Researcher: The target is a TfoX N-terminal domain-containing protein: MKIPHPEKESMDFFQSLVPEDTRVTVRPMFGNISAFVNGNMFFGLFGNDLFLRLSDEDRKGLLRNKGASVLEPMKGRPMKDYVVVPKAWRDRPETVSSWITKALEWSSKLPPKKTKK

The starting design is a 68-residue minibinder: MPDFEKMTEEELVEYLREQGDNALYAAFDLLDAAKKKSPEAAKKVREALHKVFSDAEIDFIEDMVDSQ

What is the site like?

Modeller: The target's strands present hydrophobic side chains such as Met29, Met41, Phe46 and Phe51. Its loops add Phe30, Pro73, Met74 and Met79, along with the basic Arg77 and Lys113, and both ends of its chain lie nearby. All structures and binding effects here are predictions from computed interfaces, not measurements. Each mutation is made in the incumbent, the best binder so far.

Researcher: Estimate whether Ser67Ile, in the binder's helix 4, improves, impairs or maintains binding.

Modeller: The starting design has no reliable pose, so its contacts are unknown. The mutation likely maintains binding. The pose stays uncertain with isoleucine, and the start remains the incumbent.

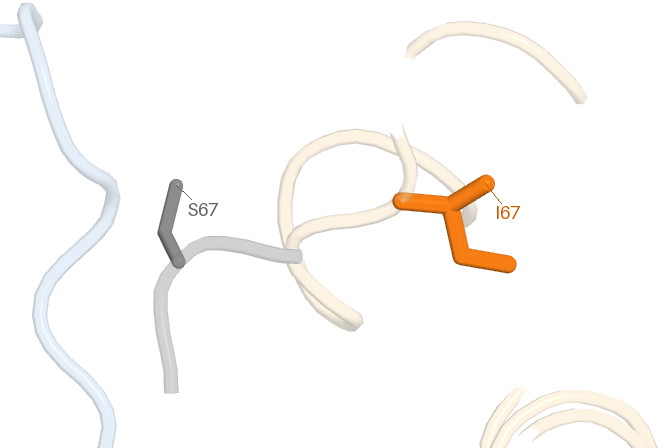
Ser67Ile with the old binder laid onto the new pose, old side chain gray and new orange; target residues, otherwise blue, are too distant to be drawn. The close-ups each come from a single predicted structure, whose polar contacts are dashed; only those that persist from model to model count as bonds in the text.

Researcher: Does Glu18Gln, which removes a charge from helix 1, weaken binding?

Modeller: No, predicted binding looks unaffected. Neither version settles convincingly on the target, so Glu18 stays.

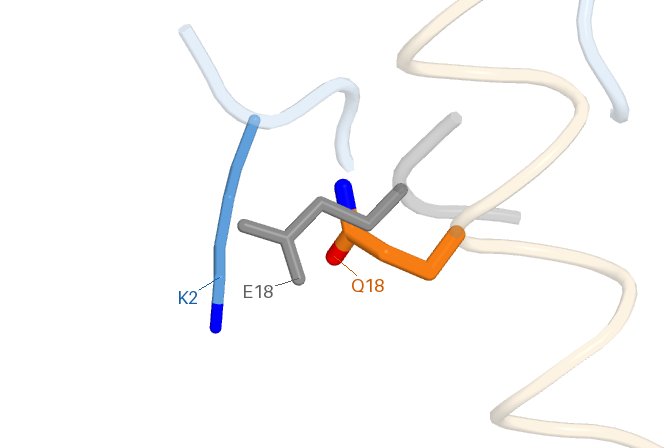
Glu18Gln, shown with target Lys2.

Researcher: Does Glu57Val, in helix 4, bring about stronger binding than the incumbent's?

Modeller: No, modelled binding is about equal. Trading the acid for a small, branched hydrophobic group leaves the placement unresolved.

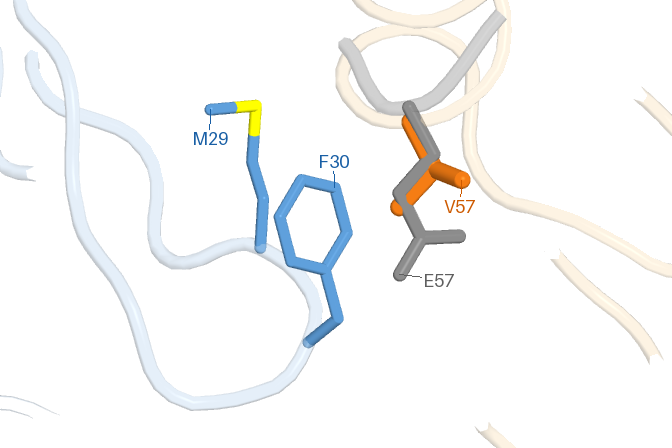
Glu57Val, with target Met29 and Phe30.

Researcher: Does Asp63Tyr, on the same helix, reduce affinity for the target?

Modeller: No, it leaves predicted affinity about as it is. There is now a credible pose, with Tyr63 resting against target Met79 and Tyr82 and hydrogen bonding to target Asp81. Why that brings no advantage is unclear, and Asp63 is retained.

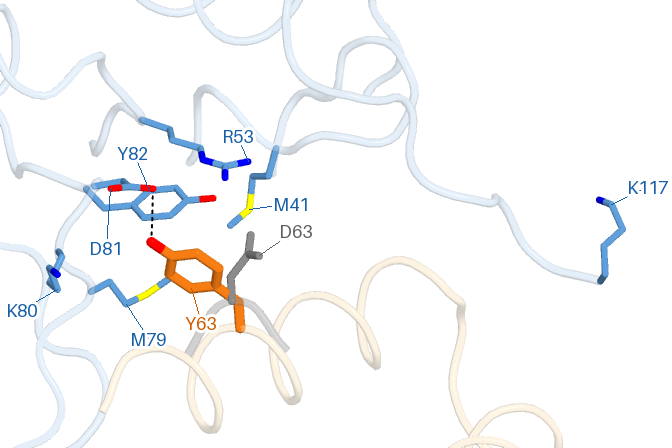
Asp63Tyr among target residues including Met79, Asp81 and Tyr82.

Researcher: What verdict would you give Ser67Glu?

Modeller: Neutral; computed binding is flat. Like isoleucine at this position, glutamate yields no dependable pose.

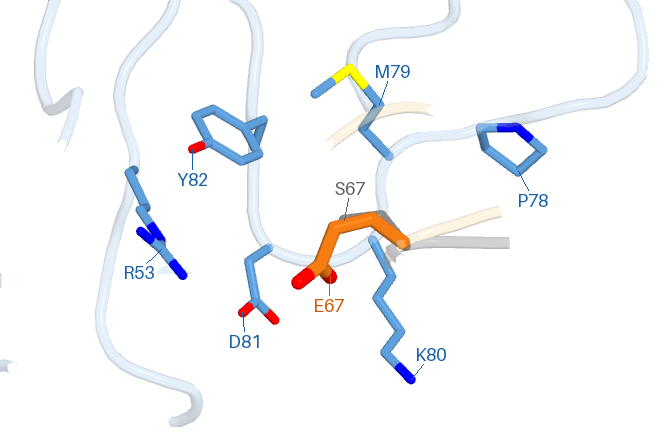
Ser67Glu, with target Arg53 and the stretch from Pro78 to Tyr82.

Researcher: Will the target be bound less tightly after Asp63Glu?

Modeller: No, about equally tightly, by prediction. The charge is the same and the reach slightly longer, but where the binder sits remains in doubt.

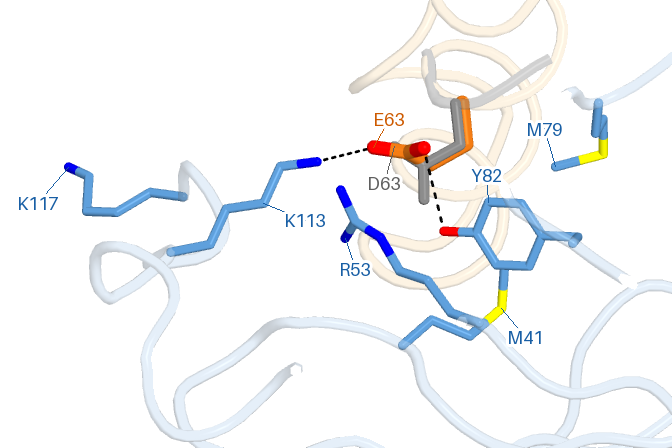
Asp63Glu, with target residues including Arg53, Tyr82 and Lys113.

Researcher: How would you estimate the effect of Glu57Ile?

Modeller: It likely maintains binding. Isoleucine is one carbon larger than valine and fares similarly, again without trustworthy contacts.

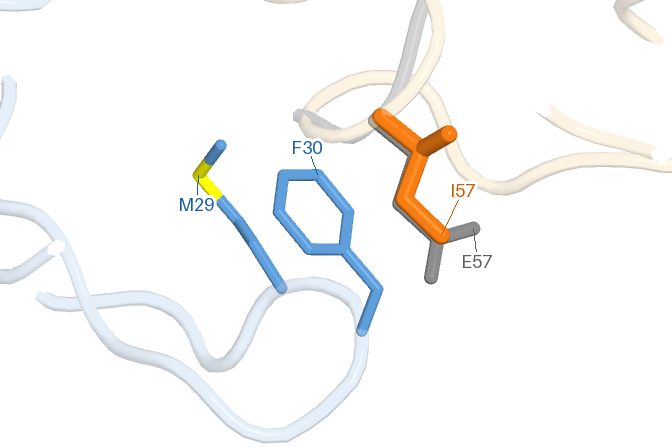
Glu57Ile beside target Met29 and Phe30.

Researcher: Does Glu57Trp weaken binding?

Modeller: Yes, it is predicted to. Since valine and isoleucine are tolerated, the bulk of the indole is a likelier cause than the lost charge, though there is no firm pose to confirm that.

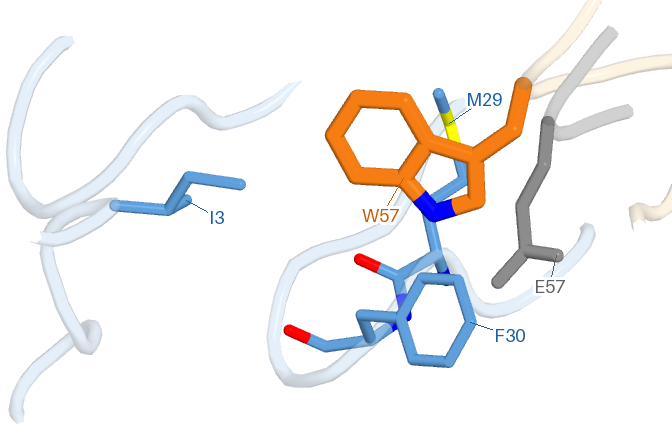
Glu57Trp, with target Ile3, Met29 and Phe30.

Researcher: Does Glu57Phe give stronger binding than the incumbent's?

Modeller: No, predicted binding weakens. The geometry is still uncertain, but losses with both phenylalanine and tryptophan suggest that this position accommodates large rings poorly.

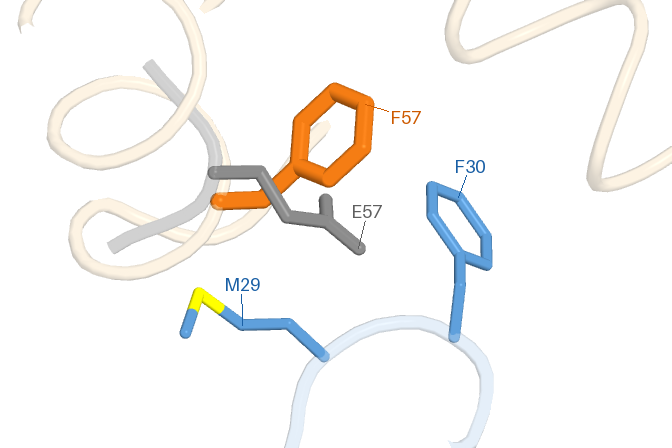
Glu57Phe near target Met29 and Phe30.

Researcher: Does Asp66Ala, in helix 4, reduce the binder's affinity?

Modeller: No, expected affinity is essentially unchanged. Alanine generally suits a helix better than aspartate, but here it produces no well-defined complex.

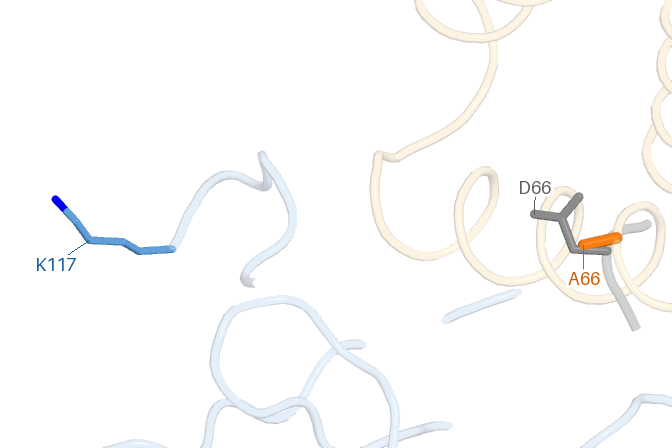
Asp66Ala, shown with target Lys117.

Researcher: What is your verdict on Glu57Gln?

Modeller: Neutral; predicted binding holds level, with the pose still unsettled. Glutamine keeps roughly the shape of glutamate without its charge, which fits the idea that size matters more here. The starting design is still the incumbent.

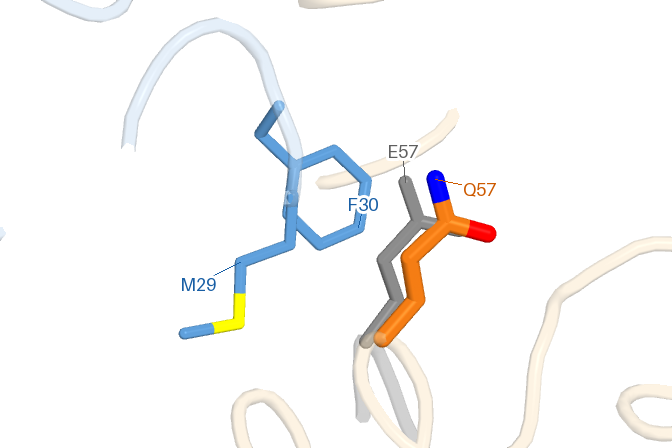
Glu57Gln alongside target Met29 and Phe30.

Researcher: Met64, in helix 4, has no contacts we can assign. Will the target be bound less tightly after Met64Phe?

Modeller: No, more tightly, according to the prediction. The binder takes a clear pose, with Phe64 nestled against target Pro73, Met74, Arg77 and Met79. A flat, rigid ring probably gives this loop a better packing surface than flexible methionine does. This variant becomes the incumbent.

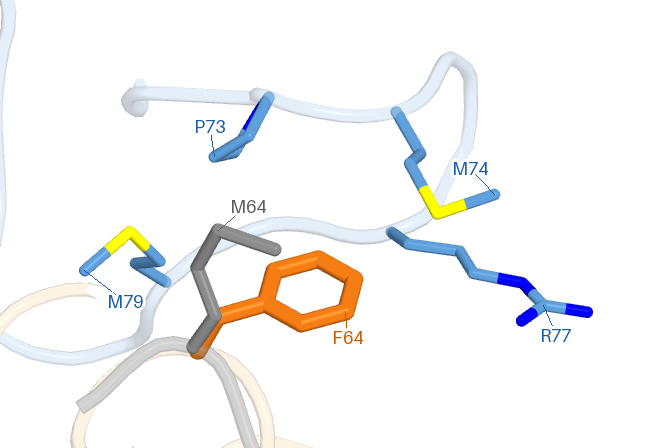
Met64Phe, with target Pro73, Met74, Arg77 and Met79.

Researcher: In that design, Asn22 of helix 2 only grazes target Met1. Estimate what Asn22Ser does to binding.

Modeller: It is predicted to improve it greatly. Ser22 hydrogen bonds to the backbone of target Met1, and contacts shift elsewhere. Binder Leu24 now meets target Phe46, binder Asp55 meets target Lys116, and binder Ala56 meets target Met29. Meanwhile, binder Arg17 leaves target His5, and binder Asp21 loses its packing and backbone hydrogen bond with target Ile3.

The shorter side chain may let the target's N-terminus and the binder settle together differently, so the gain need not come from the new hydrogen bond alone. Ser22 is carried forward with Phe64.

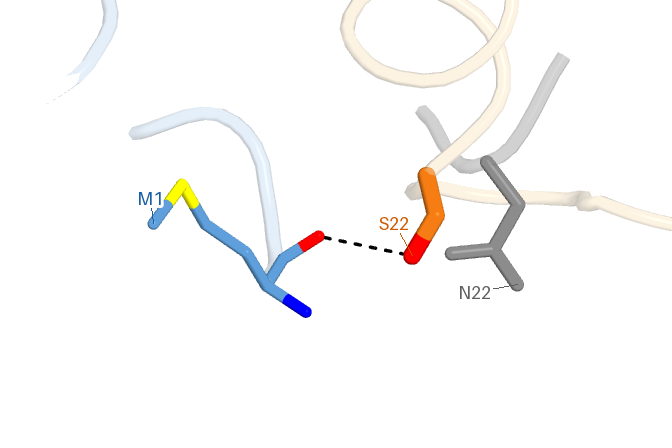
Asn22Ser, shown with target Met1.

Researcher: Tyr25, also in helix 2, lies against target Met1, Lys2, Ile3 and Met74. Does Tyr25Ser weaken binding?

Modeller: Yes, modelled binding falls. Ser25 still touches target Met1 and Met74 and hydrogen bonds to the backbone of that Met1, but the packing with target Lys2 and Ile3 is gone. Binder Ala56 also loses target Met29. The ring seems to fill the space between the target's N-terminus and its Met74 loop in a way serine cannot. Tyr25 stays.

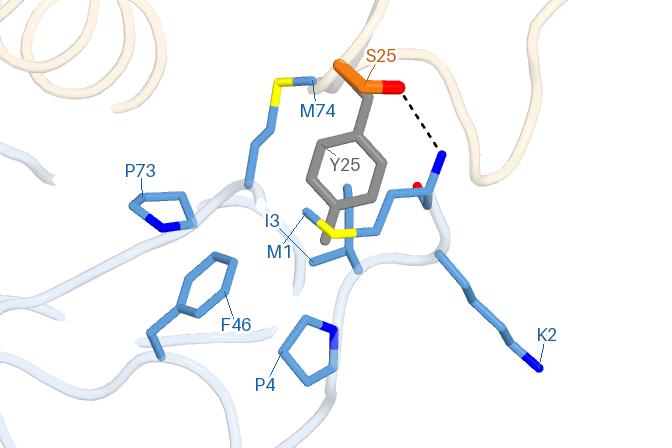
Tyr25Ser, with target residues including Met1, Lys2, Ile3 and Met74.

Researcher: Asp59, in helix 4, makes only marginal contact with target Phe36, Gly39 and Lys113. Does Asp59Gln bring about stronger binding than the incumbent's?

Modeller: Yes, stronger binding is predicted. Gln59 hydrogen bonds to the backbone of target Gly39 and Met41 and leans on target Asn40 and Lys113. Binder Asp55 gains target Thr115 and binder Phe60 gains target Leu71, while binder Asp21 loses target Lys2.

Glutamine reaches farther than aspartate, and its amide can both donate and accept hydrogen bonds, which plausibly suits this exposed backbone. The mutation joins the incumbent.

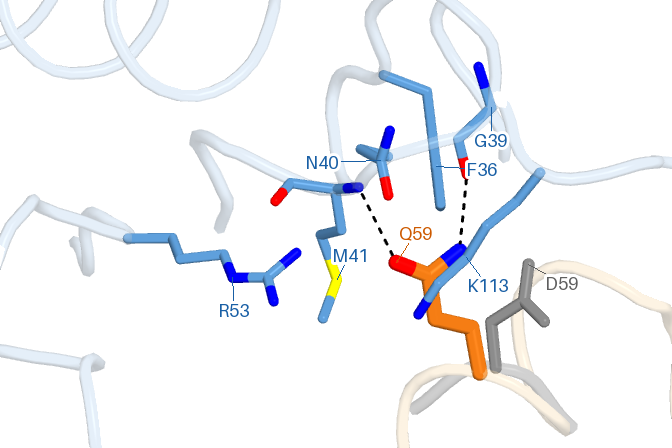
Asp59Gln among target residues including Gly39, Asn40, Met41 and Lys113.

Researcher: Its neighbour Phe60 contacts target Met29, Phe30, Met41, Phe46, Phe51, Leu71, Pro73 and Met79. Does Phe60Arg reduce affinity?

Modeller: Yes, it reduces predicted affinity sharply. The binder adopts a different pose, in which Arg60 touches target Met74 and hydrogen bonds to the backbone of target Lys75. Burying a charge among hydrophobic side chains is costly, which probably explains why the original arrangement is abandoned. Phe60 is kept.

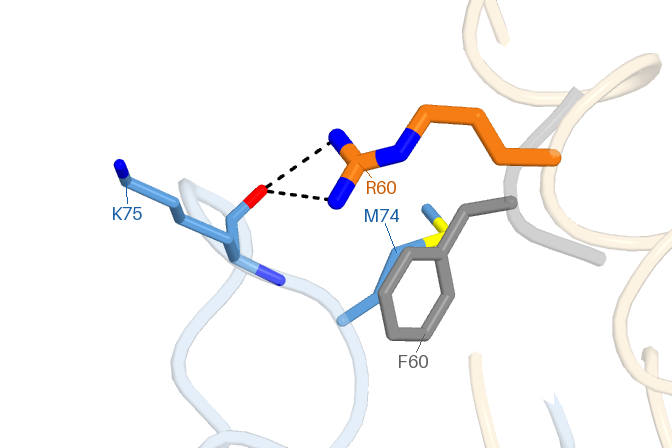
Phe60Arg with the old binder laid onto the new pose, showing target Met74 and Lys75.

Researcher: Asp29, in helix 2, forms a salt bridge with target Arg77. What verdict would you give Asp29Gln?

Modeller: Neutral; computed binding is flat. The bridge disappears, and Gln29 merely brushes target Met74. An exposed salt bridge often adds little because water competes for both charges, and that may apply here. The incumbent keeps Asp29.

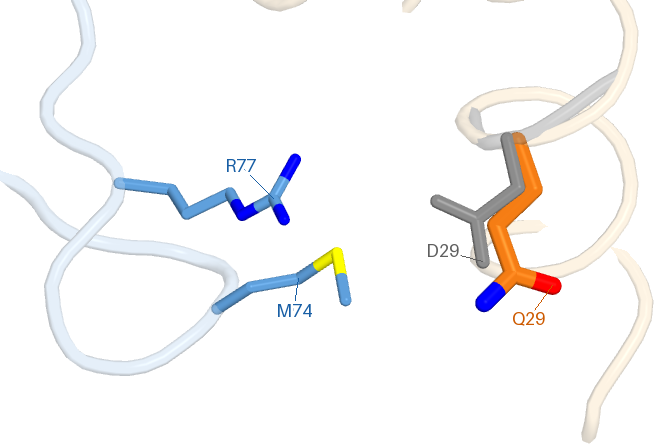
Asp29Gln, with target Met74 and Arg77.

Researcher: Asp55, in helix 4, sits against target Thr115 and Lys116 and hydrogen bonds to the latter's backbone. Will the target be bound less tightly after Asp55Ser?

Modeller: No, it is expected to be held about equally tightly. Ser55 makes the same contacts, including the hydrogen bond, so the negative charge appears dispensable. This round leaves the incumbent unchanged.

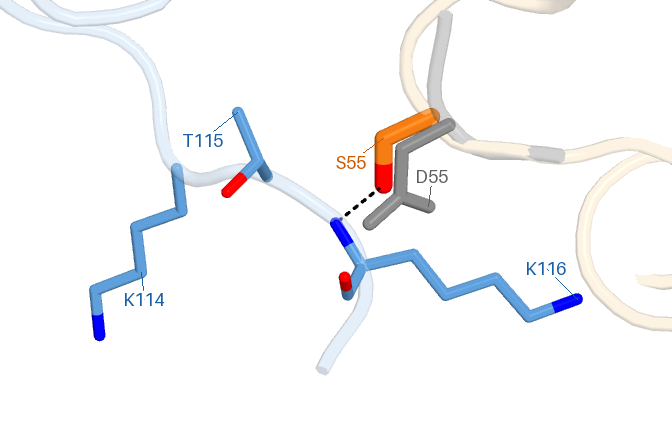
Asp55Ser beside target Lys114, Thr115 and Lys116.

Researcher: Which design is best overall?

Modeller: The one combining Met64Phe, Asn22Ser and Asp59Gln. Its interface is modelled with confidence, and it is predicted to bind far better than the start. Its sequence is: MPDFEKMTEEELVEYLREQGDSALYAAFDLLDAAKKKSPEAAKKVREALHKVFSDAEIQFIEDFVDSQ

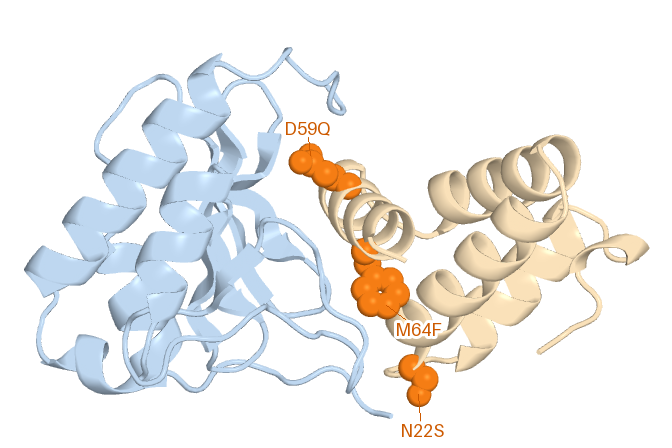
The final complex, with the target pale blue, the binder pale orange and the side chains that differ from the start as orange spheres.

Researcher: What does this target want from a binder?

Modeller: The predictions favour an aromatic core presented by helices 2 and 4. Binder Phe60 occupies the main hydrophobic patch, Phe64 covers the target loop from Pro73 to Met79, and binder Tyr25 links that loop to the target's N-terminus. Binder Leu24, Phe28, Phe53, Ala56 and Ile61 add packing, although no round tests them.

Around that core, they favour neutral polar side chains of a suitable length to meet target backbone: a short serine at binder position 22 and a longer glutamine at 59. Binder Asp29 and Asp32 pair with target Arg77, and binder Asp63 with target Lys113, but not every acid matters, since the charge at either 29 or 55 can go with little predicted effect.

They disfavour arginine in place of the ring at binder position 60, shrinking Tyr25 to serine, and large aromatics at 57, where the final design's glutamate lies against target Met29 and Phe30 and hydrogen bonds to the latter's backbone. The lesson at 57 is the least certain, because those comparisons come from designs without a reliable pose.